Interviewer: The target is T9SS type A sorting domain-containing protein, from Kaistella, and the chain shown may be one domain of it.
Target sequence: MALDNIKVYENVLATQNATKSTLKFYPNPVKDILTISDVKEISSYTIFDISGKKVLSNSAKTSKLELNVSQLKPGMYVVKANSDGVLKTFKFIKK
Starting binder: SPRARMRRIIEAMIRGKRRVVARARRTGDAPVVRRTRMQLLLVLIDNPDPELERELDRITDEFMAEQ

The predicted pose of the binder on its target:
């Protein structure tokens, strides 16, 4: 099935992607403030919850973002950030 | 090559999800559209790719808000 194939595929490609990104995010898990930093300027971000719903989104003009996520419910979230025209995506755990 | 095969697998998956989204949009099933967006985002996390990013945006309804 497609979902099973996606999981196997994700594991293989995760190994290949280990060397490419300069974006850092911490802490993970996070309680209140999620820090996202990159060597280049971050121009925007969007955070999605596990149902795929957008829960935070805004523009930015900084290489180091500090996002207040204290009002998000505990769980897994995905971030889509634009750093110098390059889309970077990661997941974090809110505790 | 393994990379070319993997890319074709991703592209085939995206085509299937595009059809799912199209049906969900016609029936107003927003939860299906959102779930499909999350599925593609999780693939993108491990596979950064500009074409996959554009397909994700096209499918997952950054464009429903543009109507």
């Amino acid at each position: 099935m497609a979902l099973d194939n996606i999981k196997v595929y994700e594991n293989v490609l995760a190994t290949q992607n280990a060397t490419k990104s300069t974006l850092k995010f911490y802490p993970n898990p996070v309680k209140d403030i999620l820090t996202i930093s990159d060597v280049k300027e971050i121009s925007s971000y969007t955070i999605f919850d596990i149902s795929g719903k957008k829960v935070l989104s805004n523009s930015a003009k900084t290489s180091k973002l500090e996002l207040n996520v204290s009002q998000l419910k505990p769980g897994m979230y995905v971030v889509k950030a634009n750093s110098d025209g390059v889309l970077k995506t990661f997941k974090f755990i809110k505790k | 090559s393994p990379r070319a095969r993997m890319r074709r697998i991703i592209e085939a998956m995206i085509r299937g999800k595009r059809r799912v989204v199209a049906r969900a949009r016609r029936t107003g099933d927003a939860p299906v559209v959102r779930r499909t967006r999350m599925q593609l985002l999780l693939v993108l996390i491990d596979n950064p790719d500009p074409e996959l990013e554009r397909e994700l945006d096209r499918i997952t309804d950054e464009f429903m808000a543009e109507q």
Structures and outcomes alike here are calculated by models; nothing has been measured in a laboratory. Step one makes three edits to the binder: R to M at position 34 in helix 2, P to L at position 48 in the loop after it, and E to D at position 53 in helix 3. What do the old residues touch?

Designer: Nothing that can be named. The starting binder has no reliably predicted placement on the target, so R34, P48 and E53 have no contacts to trust. The trio ranks worse, and the starting binder remains the working design. The variant has no dependable placement either, so the contacts cannot explain the drop.

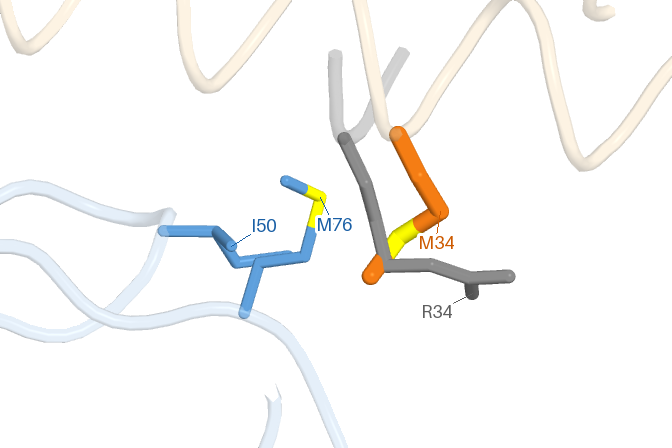
R to M at position 34, with the old side chain gray, the new one orange and the target's I50 and M76 blue, the old binder laid onto the new pose. Throughout, dashed lines are the polar contacts of just the one model drawn; the text counts only contacts that most of the models share.

Interviewer: Step two: R to P at position 35 in helix 2, N to D at position 47 in the loop, and E to D at position 53 in helix 3. Is there more to go on?

Designer: No, the old residues are as hard to place as before. The calculation disfavors this set too, and none of it is kept. The new P35, D47 and D53 have no trustworthy contacts, so the reason stays open.

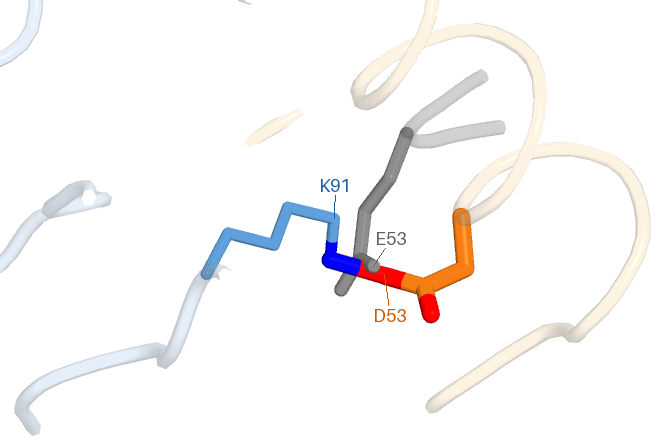
E to D at position 53, drawn with the target's K91, the old binder laid onto the new pose.

Interviewer: Step three changes P to D at position 31 and I to V at position 45, both in helix 2, and T to F at position 60 in helix 3. What happens?

Designer: Again the old residues start without a dependable position. This time the set ranks better, and all three edits carry forward. A usable pose appears, in which the binder's V45 rests against the target's T89, F90 and K91. D31 and F60 make no lasting contact with the target. V45 is nonpolar, which plausibly suits F90, but the three edits arrive together and the gain can't be assigned to one.

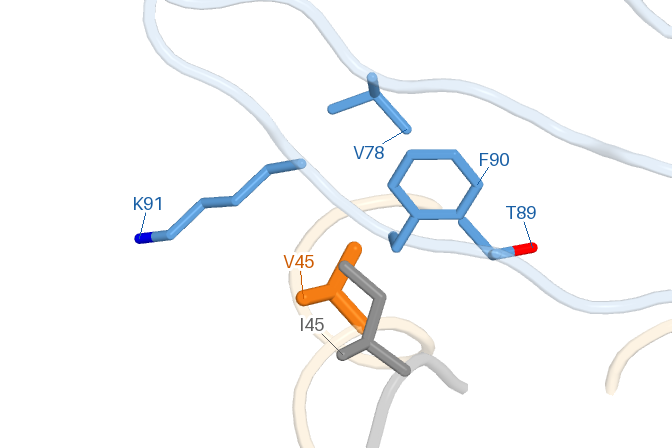
I to V at position 45, beside the target's V78, T89, F90 and K91.

Interviewer: With that as the working design, step four takes R to L at position 34 in helix 2, N to H at position 47 and P to T at position 48. What is at stake?

Designer: Mainly R34, which lies against the target's G52 and K53. N47 and P48 have no settled contact. The combination ranks far worse and is dropped. The predicted placement dissolves, so no new contacts can be read. Perhaps the polar loop around G52 and K53 suits a long polar side chain better than a greasy one, though the loop edits may contribute.

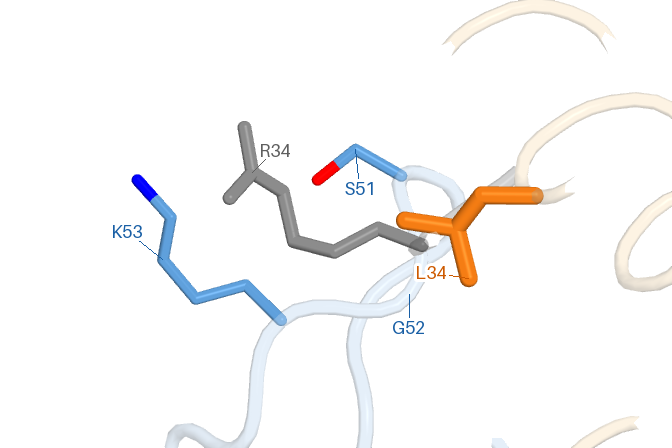
R to L at position 34, near the target's S51, G52 and K53.

Interviewer: Step five is a single edit: R to E at position 37, in the middle of helix 2. What does R37 do?

Designer: It covers the target's F48, and its side chain hydrogen-bonds to the backbone of G52. The edit is strongly disfavored, so R37 stays. With E37 the model no longer finds a dependable pose. Because nothing else changes, the loss belongs to this position. A likely reason is that E, shorter and acidic, offers F48 less to lie against.

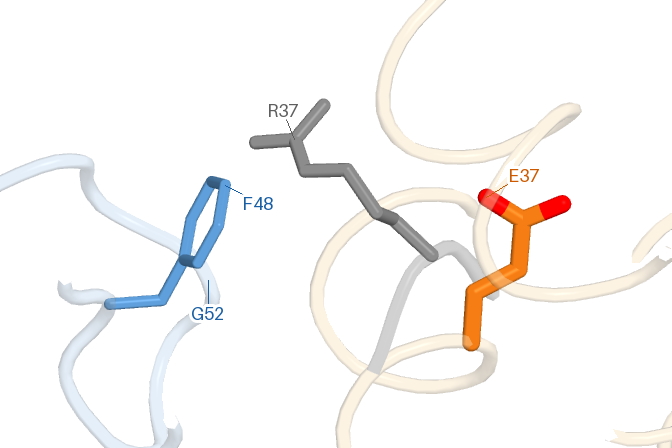
R to E at position 37, with the target's F48 and G52.

Interviewer: Step six returns to the same residue, now R to W at position 37. It gives up the charge and that hydrogen bond. Does it pay?

Designer: Yes, by a wide margin: the edit ranks far better and W37 joins the working design. It lies against the target's F48 and G52, and the whole pose shifts. D46 gains a salt bridge with the target's K91, and L42 moves from M76 to V78. There are costs: L41 leaves F48, and R34 now sits near K53, positive beside positive. The probable reason is that a large aromatic side chain suits the aromatic F48, though the shifted pose may matter as well.

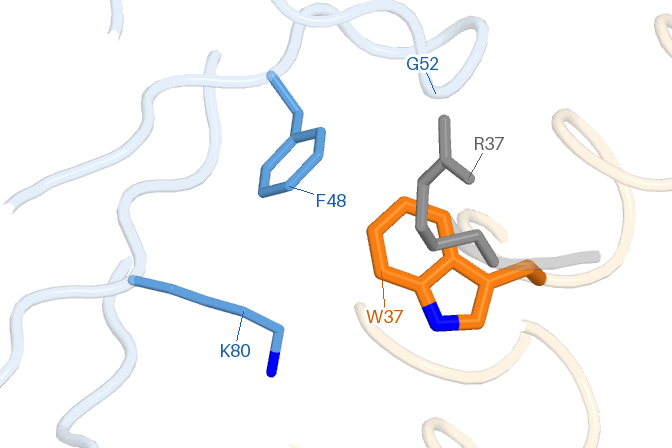
R to W at position 37, with the target's F48, G52 and K80.

Interviewer: Step seven edits R to L at position 35 and W to D at position 37, both in helix 2, and E to T at position 53 in helix 3. What do those three hold?

Designer: R35 touches the target's S51, W37 covers F48 and G52, and E53 has a salt bridge with K80 and a hydrogen bond to T89. The set ranks far worse and is rejected, with no reliable pose left. D37 has little surface to offer F48, much like E37 before it, and T53 lacks the charge that pairs with K80. Either could be behind the fall.

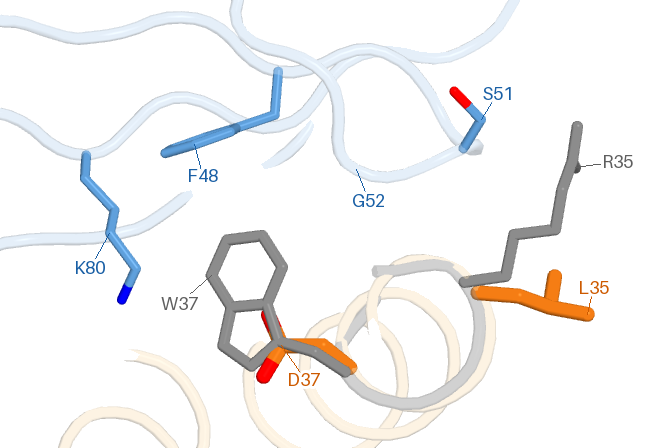
W to D at position 37 and R to L at position 35, with the target's F48, S51, G52 and K80, the variant laid onto the earlier design's pose.

Interviewer: Step eight: L to K at position 41 in helix 2, then E to N at position 53 and D to Y at position 57 in helix 3. What is there now?

Designer: L41 nestles against the target's V78 and K80. E53 and D57 both form salt bridges with K80, and E53 also hydrogen-bonds to T89. The calculation strongly disfavors the change, and the working design stands. The placement is lost. All three edits make the surroundings of K80 less negative or more positive, so charge is the natural suspect, without saying which edit weighs most.

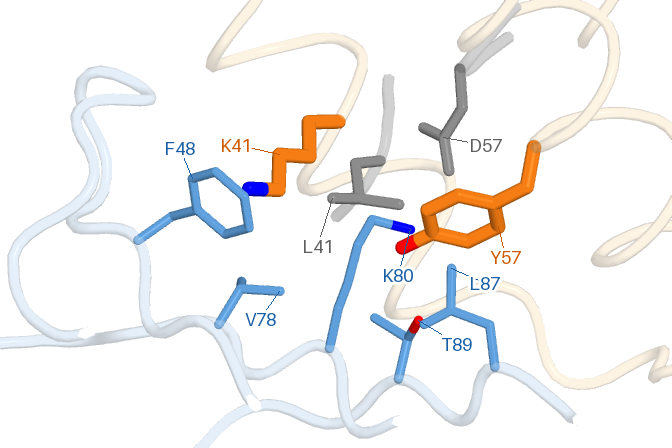
D to Y at position 57 and L to K at position 41, with the target's F48, V78, K80, L87 and T89, the variant laid onto the earlier design's pose.

Interviewer: Step nine: R to P at position 34 in helix 2, with E to D at position 53 and D to S at position 57 in helix 3. How does that go?

Designer: R34 lies along the target's G52 and K53, while E53 and D57 grip K80. The trio ranks far worse, and none of it is retained. No trustworthy pose survives. S57 removes a negative charge facing K80, and P34 removes a long polar side chain from the loop; either loss could matter.

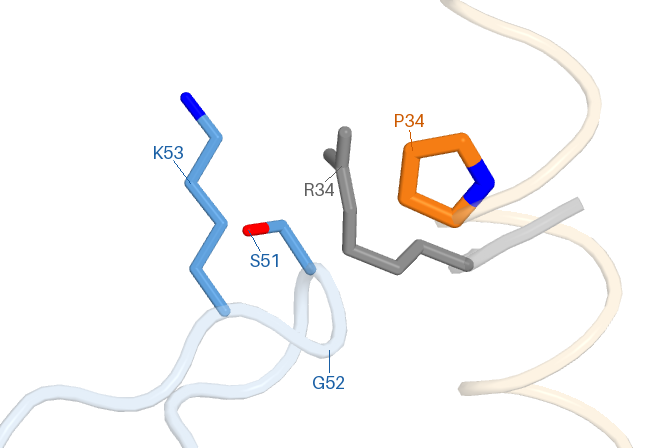
R to P at position 34, with the target's S51, G52 and K53, the variant laid onto the earlier design's pose.

Interviewer: Step ten has G to Y at position 16 and K to F at position 17, both in helix 1, and V to I at position 45 in helix 2, undoing an earlier edit there. What do the old residues touch?

Designer: G16 and K17 have no lasting contact with the target, and V45 rests on F90 and K91. The set ranks far better, and all three edits are carried forward. I45 reaches V78 and T89 as well as F90 and K91, and L41 now touches T89. R34 is no longer crowded against K53's like charge, though L42 loses V78. The bulkier nonpolar I45 probably helps fill this patch. Y16 and F17 still have no steady target contact, so any part they play is not visible at the interface.

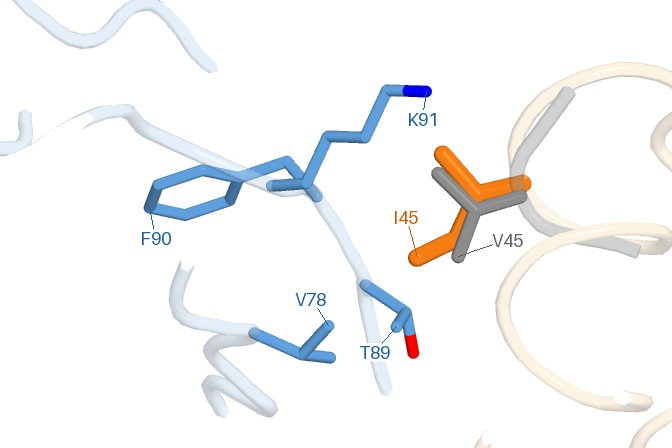
V to I at position 45, with the target's V78, T89, F90 and K91.

Interviewer: Step eleven starts from there: R to F at position 3 in helix 1, and R to E at position 35 and L to R at position 41 in helix 2. What are the old roles?

Designer: R3 only grazes the target's Q16, R35 touches S51, and L41 covers V78, K80 and T89. The combination is strongly disfavored and goes no further. F3 still grazes Q16 and E35 still meets S51, but R41 keeps only T89, and E53 loses both its salt bridge with K80 and its bond to T89. A positive R41 near the positive K80 is a plausible culprit.

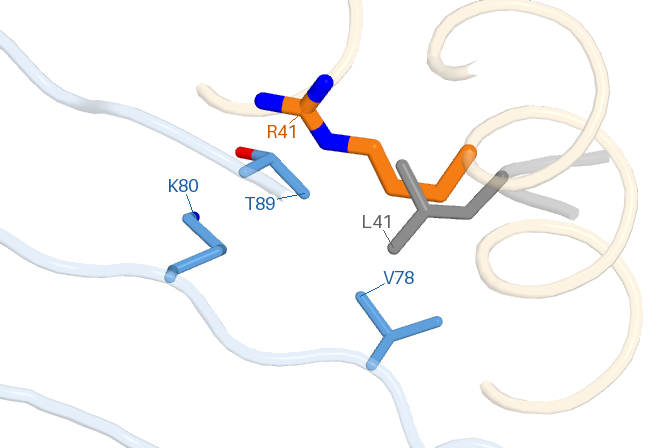
L to R at position 41, with the target's V78, K80 and T89.

Interviewer: Step twelve: I to K at position 45 and D to E at position 46, at the end of helix 2, and D to E at position 57 in helix 3. Two of these keep their charge. Is that enough?

Designer: I45 covers the target's V78, T89, F90 and K91; D46 pairs with K91, and D57 with K80. The set ranks far worse, so the working design is unchanged. The pose can't be trusted any more. K45 would put a positive charge among nonpolar neighbors and beside K91, which is the likeliest trouble, though the two acid swaps are not cleared.

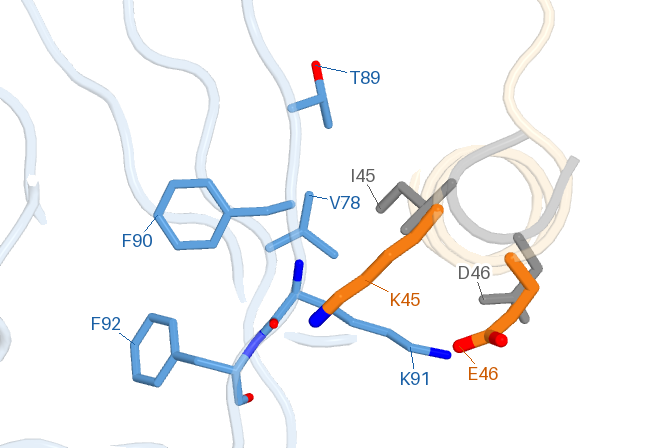
I to K at position 45 and D to E at position 46, with the target's V78, T89, F90, K91 and F92, the variant laid onto the earlier design's pose.

Interviewer: Step thirteen trims: L to V at position 41 in helix 2, E to A at position 53 and D to N at position 57 in helix 3. What goes?

Designer: At stake are L41's cover of the target's V78, K80 and T89, and the two salt bridges to K80. The calculation disfavors the trio heavily, and it is discarded. The pose shifts: V41 keeps only V78, A53 touches nothing steadily, and N57 has just a faint contact with K80 and L87. Losing both negative charges opposite K80 probably hurts, with the smaller V41 a possible second cause.

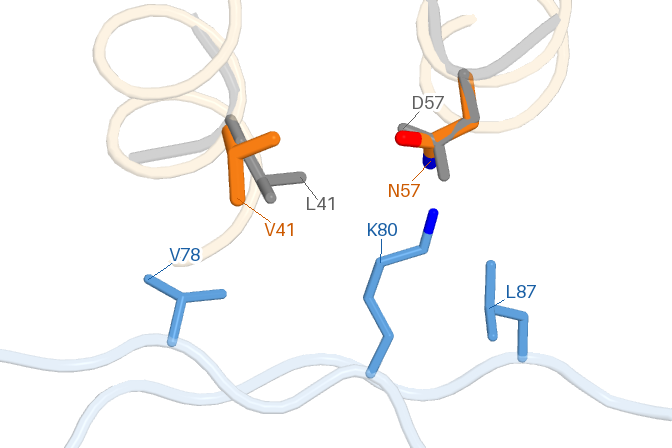
L to V at position 41 and D to N at position 57, with the target's V78, K80 and L87, the old binder laid onto the new pose.

Interviewer: Step fourteen keeps the charge at two places: R to K at positions 34 and 35 in helix 2. It also changes E to L at position 53 in helix 3. Does the interface hold?

Designer: R34 lies on the target's G52 and K53, R35 on S51, and E53 holds K80 and T89. The set ranks worse, and the old residues stay. The pose remains readable: K34 keeps G52 but not K53, K35 keeps S51, L53 makes only slight contact with K80 and T89, and W37 loses G52. The missing charge at position 53 is one likely reason.

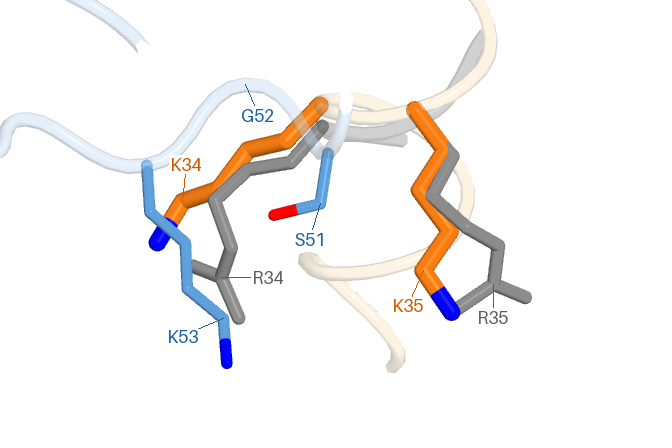
R to K at positions 34 and 35, with the target's S51, G52 and K53.

Interviewer: Step fifteen: R to A at position 34, M to T at position 38 and D to L at position 46, all in helix 2. What does M38 do?

Designer: M38 sits among the target's F48, I50, G52 and V78. R34 lies on G52 and K53, and D46 pairs with K91. The trio ranks far worse and is not adopted, and the model loses its dependable pose. T38 is smaller and more polar than M among those nonpolar residues, and L46 gives up the charge facing K91. The contributions can't be separated.

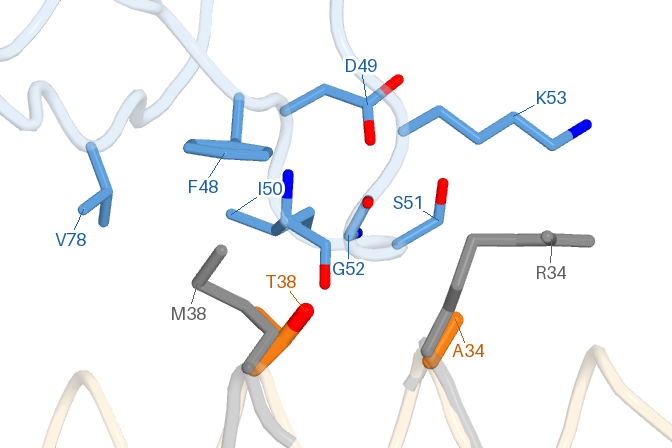
M to T at position 38 and R to A at position 34, with the target's F48, D49, I50, S51, G52, K53 and V78, the variant laid onto the earlier design's pose.

Interviewer: Step sixteen is a lone edit, I to L at position 45, near the end of helix 2. Does the shape matter?

Designer: I45 covers the target's V78, T89, F90 and K91. The edit ranks about level with the working design, which keeps I45. L45 touches the same four residues, and the backbone of R35 gains a hydrogen bond with the backbone of S51. The two side chains are equally large and nonpolar, which may be why the swap is nearly neutral.

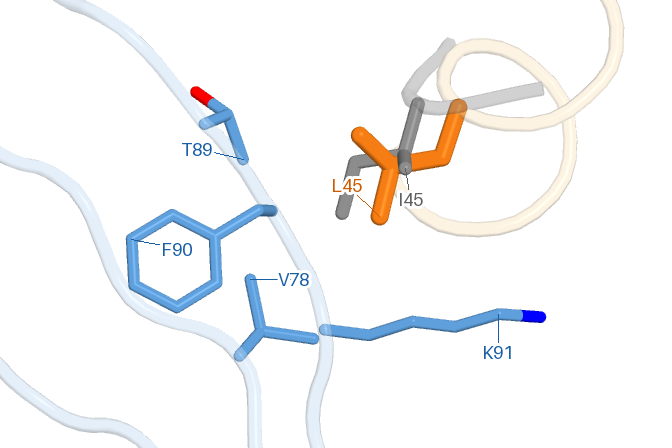
I to L at position 45, with the target's V78, T89, F90 and K91.

Interviewer: Step seventeen: I to T at position 45 and D to E at position 46 in helix 2, with E to D at position 53 in helix 3. What changes?

Designer: The old I45 covers the same four residues, D46 pairs with K91, and E53 holds K80 and T89. The set ranks far worse and is set aside. Yet E46 still pairs with K91, and D53 keeps both its contacts. T45 loses V78, R34 loses K53, and L41 loses T89. The smaller, more polar T45 is the likelier weak spot, but the acid swaps can't be ruled out.

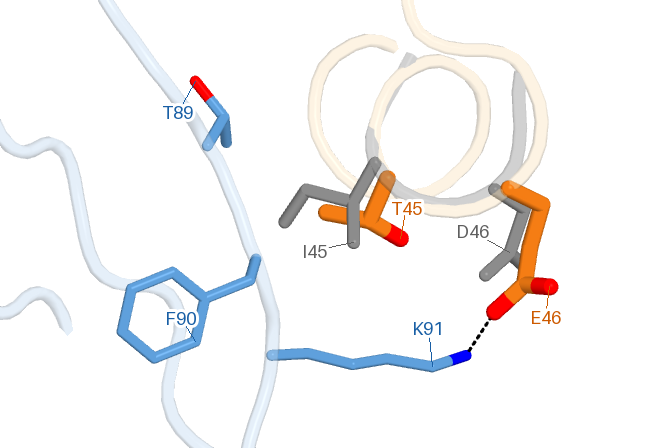
I to T at position 45 and D to E at position 46, with the target's T89, F90 and K91, the old binder laid onto the new pose.

Interviewer: Step eighteen: R to K at position 34, M to K at position 38 and I to V at position 45, all in helix 2. What is the verdict?

Designer: R34 is on the target's G52 and K53, M38 among F48, I50, G52 and V78, and I45 on its usual patch. The combination is strongly disfavored, and the working design stays. No reliable pose remains. A charged K38 among nonpolar residues is the likeliest reason, since V45 and K34 each appear elsewhere in readable poses.

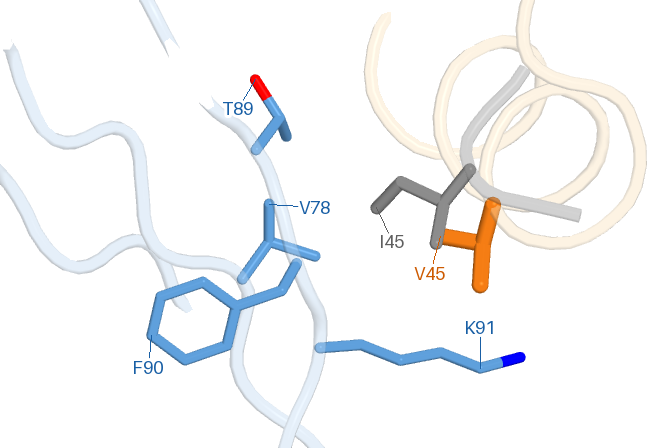
I to V at position 45, with the target's V78, T89, F90 and K91, the variant laid onto the earlier design's pose.

Interviewer: So which design comes out on top?

Designer: The one formed at step ten. It ranks far better than the starting binder, and its predicted interface is confident.
Best design: SPRARMRRIIEAMIRYFRRVVARARRTGDADVVRRTWMQLLLVLIDNPDPELERELDRIFDEFMAEQ

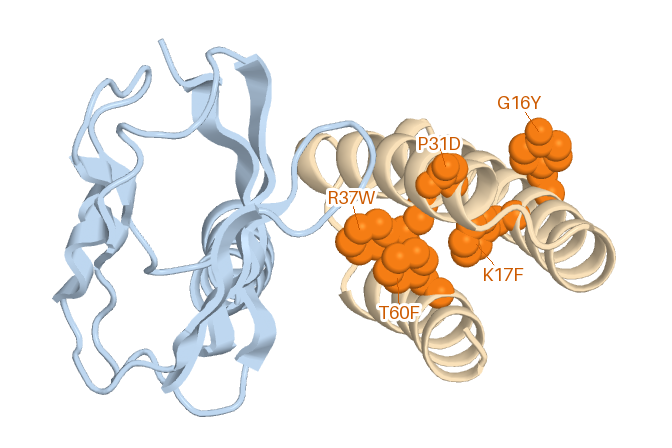
The whole final complex, target pale blue and binder pale orange, with the side chains that differ from the start as orange spheres.

Interviewer: What does this target want from a binder?

Designer: The predictions favor a helix 2 that is nonpolar along its middle, with charge placed to meet the target's lysines. Position 37 gives the clearest lesson, from single edits: a broad aromatic W against F48 ranks above R, and the acidic E ranks far below it. Position 45 wants a sizeable nonpolar side chain over V78, T89, F90 and K91. I and L are nearly equal there, while the sets bringing in T or K fare badly.

Interviewer: And the rest of that helix?

Designer: L41 and M38 serve the nonpolar stretch around V78, with M38 also reaching F48 and I50. Every set that replaces either one loses, so the predictions favor keeping them, without proving each essential. L42, against M76, is never varied. R34 and R35 suit the loop from S51 to K53. K keeps part of that contact, in a set that ranks worse.

Interviewer: What about the acids?

Designer: E53 and D57 face K80, and D46 faces K91, so negative charge is favored at all three. Sets that remove it lose, always in company with other edits. Swapping D and E can preserve the contacts at 46 and 53, but no such swap is tested alone. The things to avoid are positive charge beside K80 or K91, polar side chains in the nonpolar patch, and small or acidic ones over F48.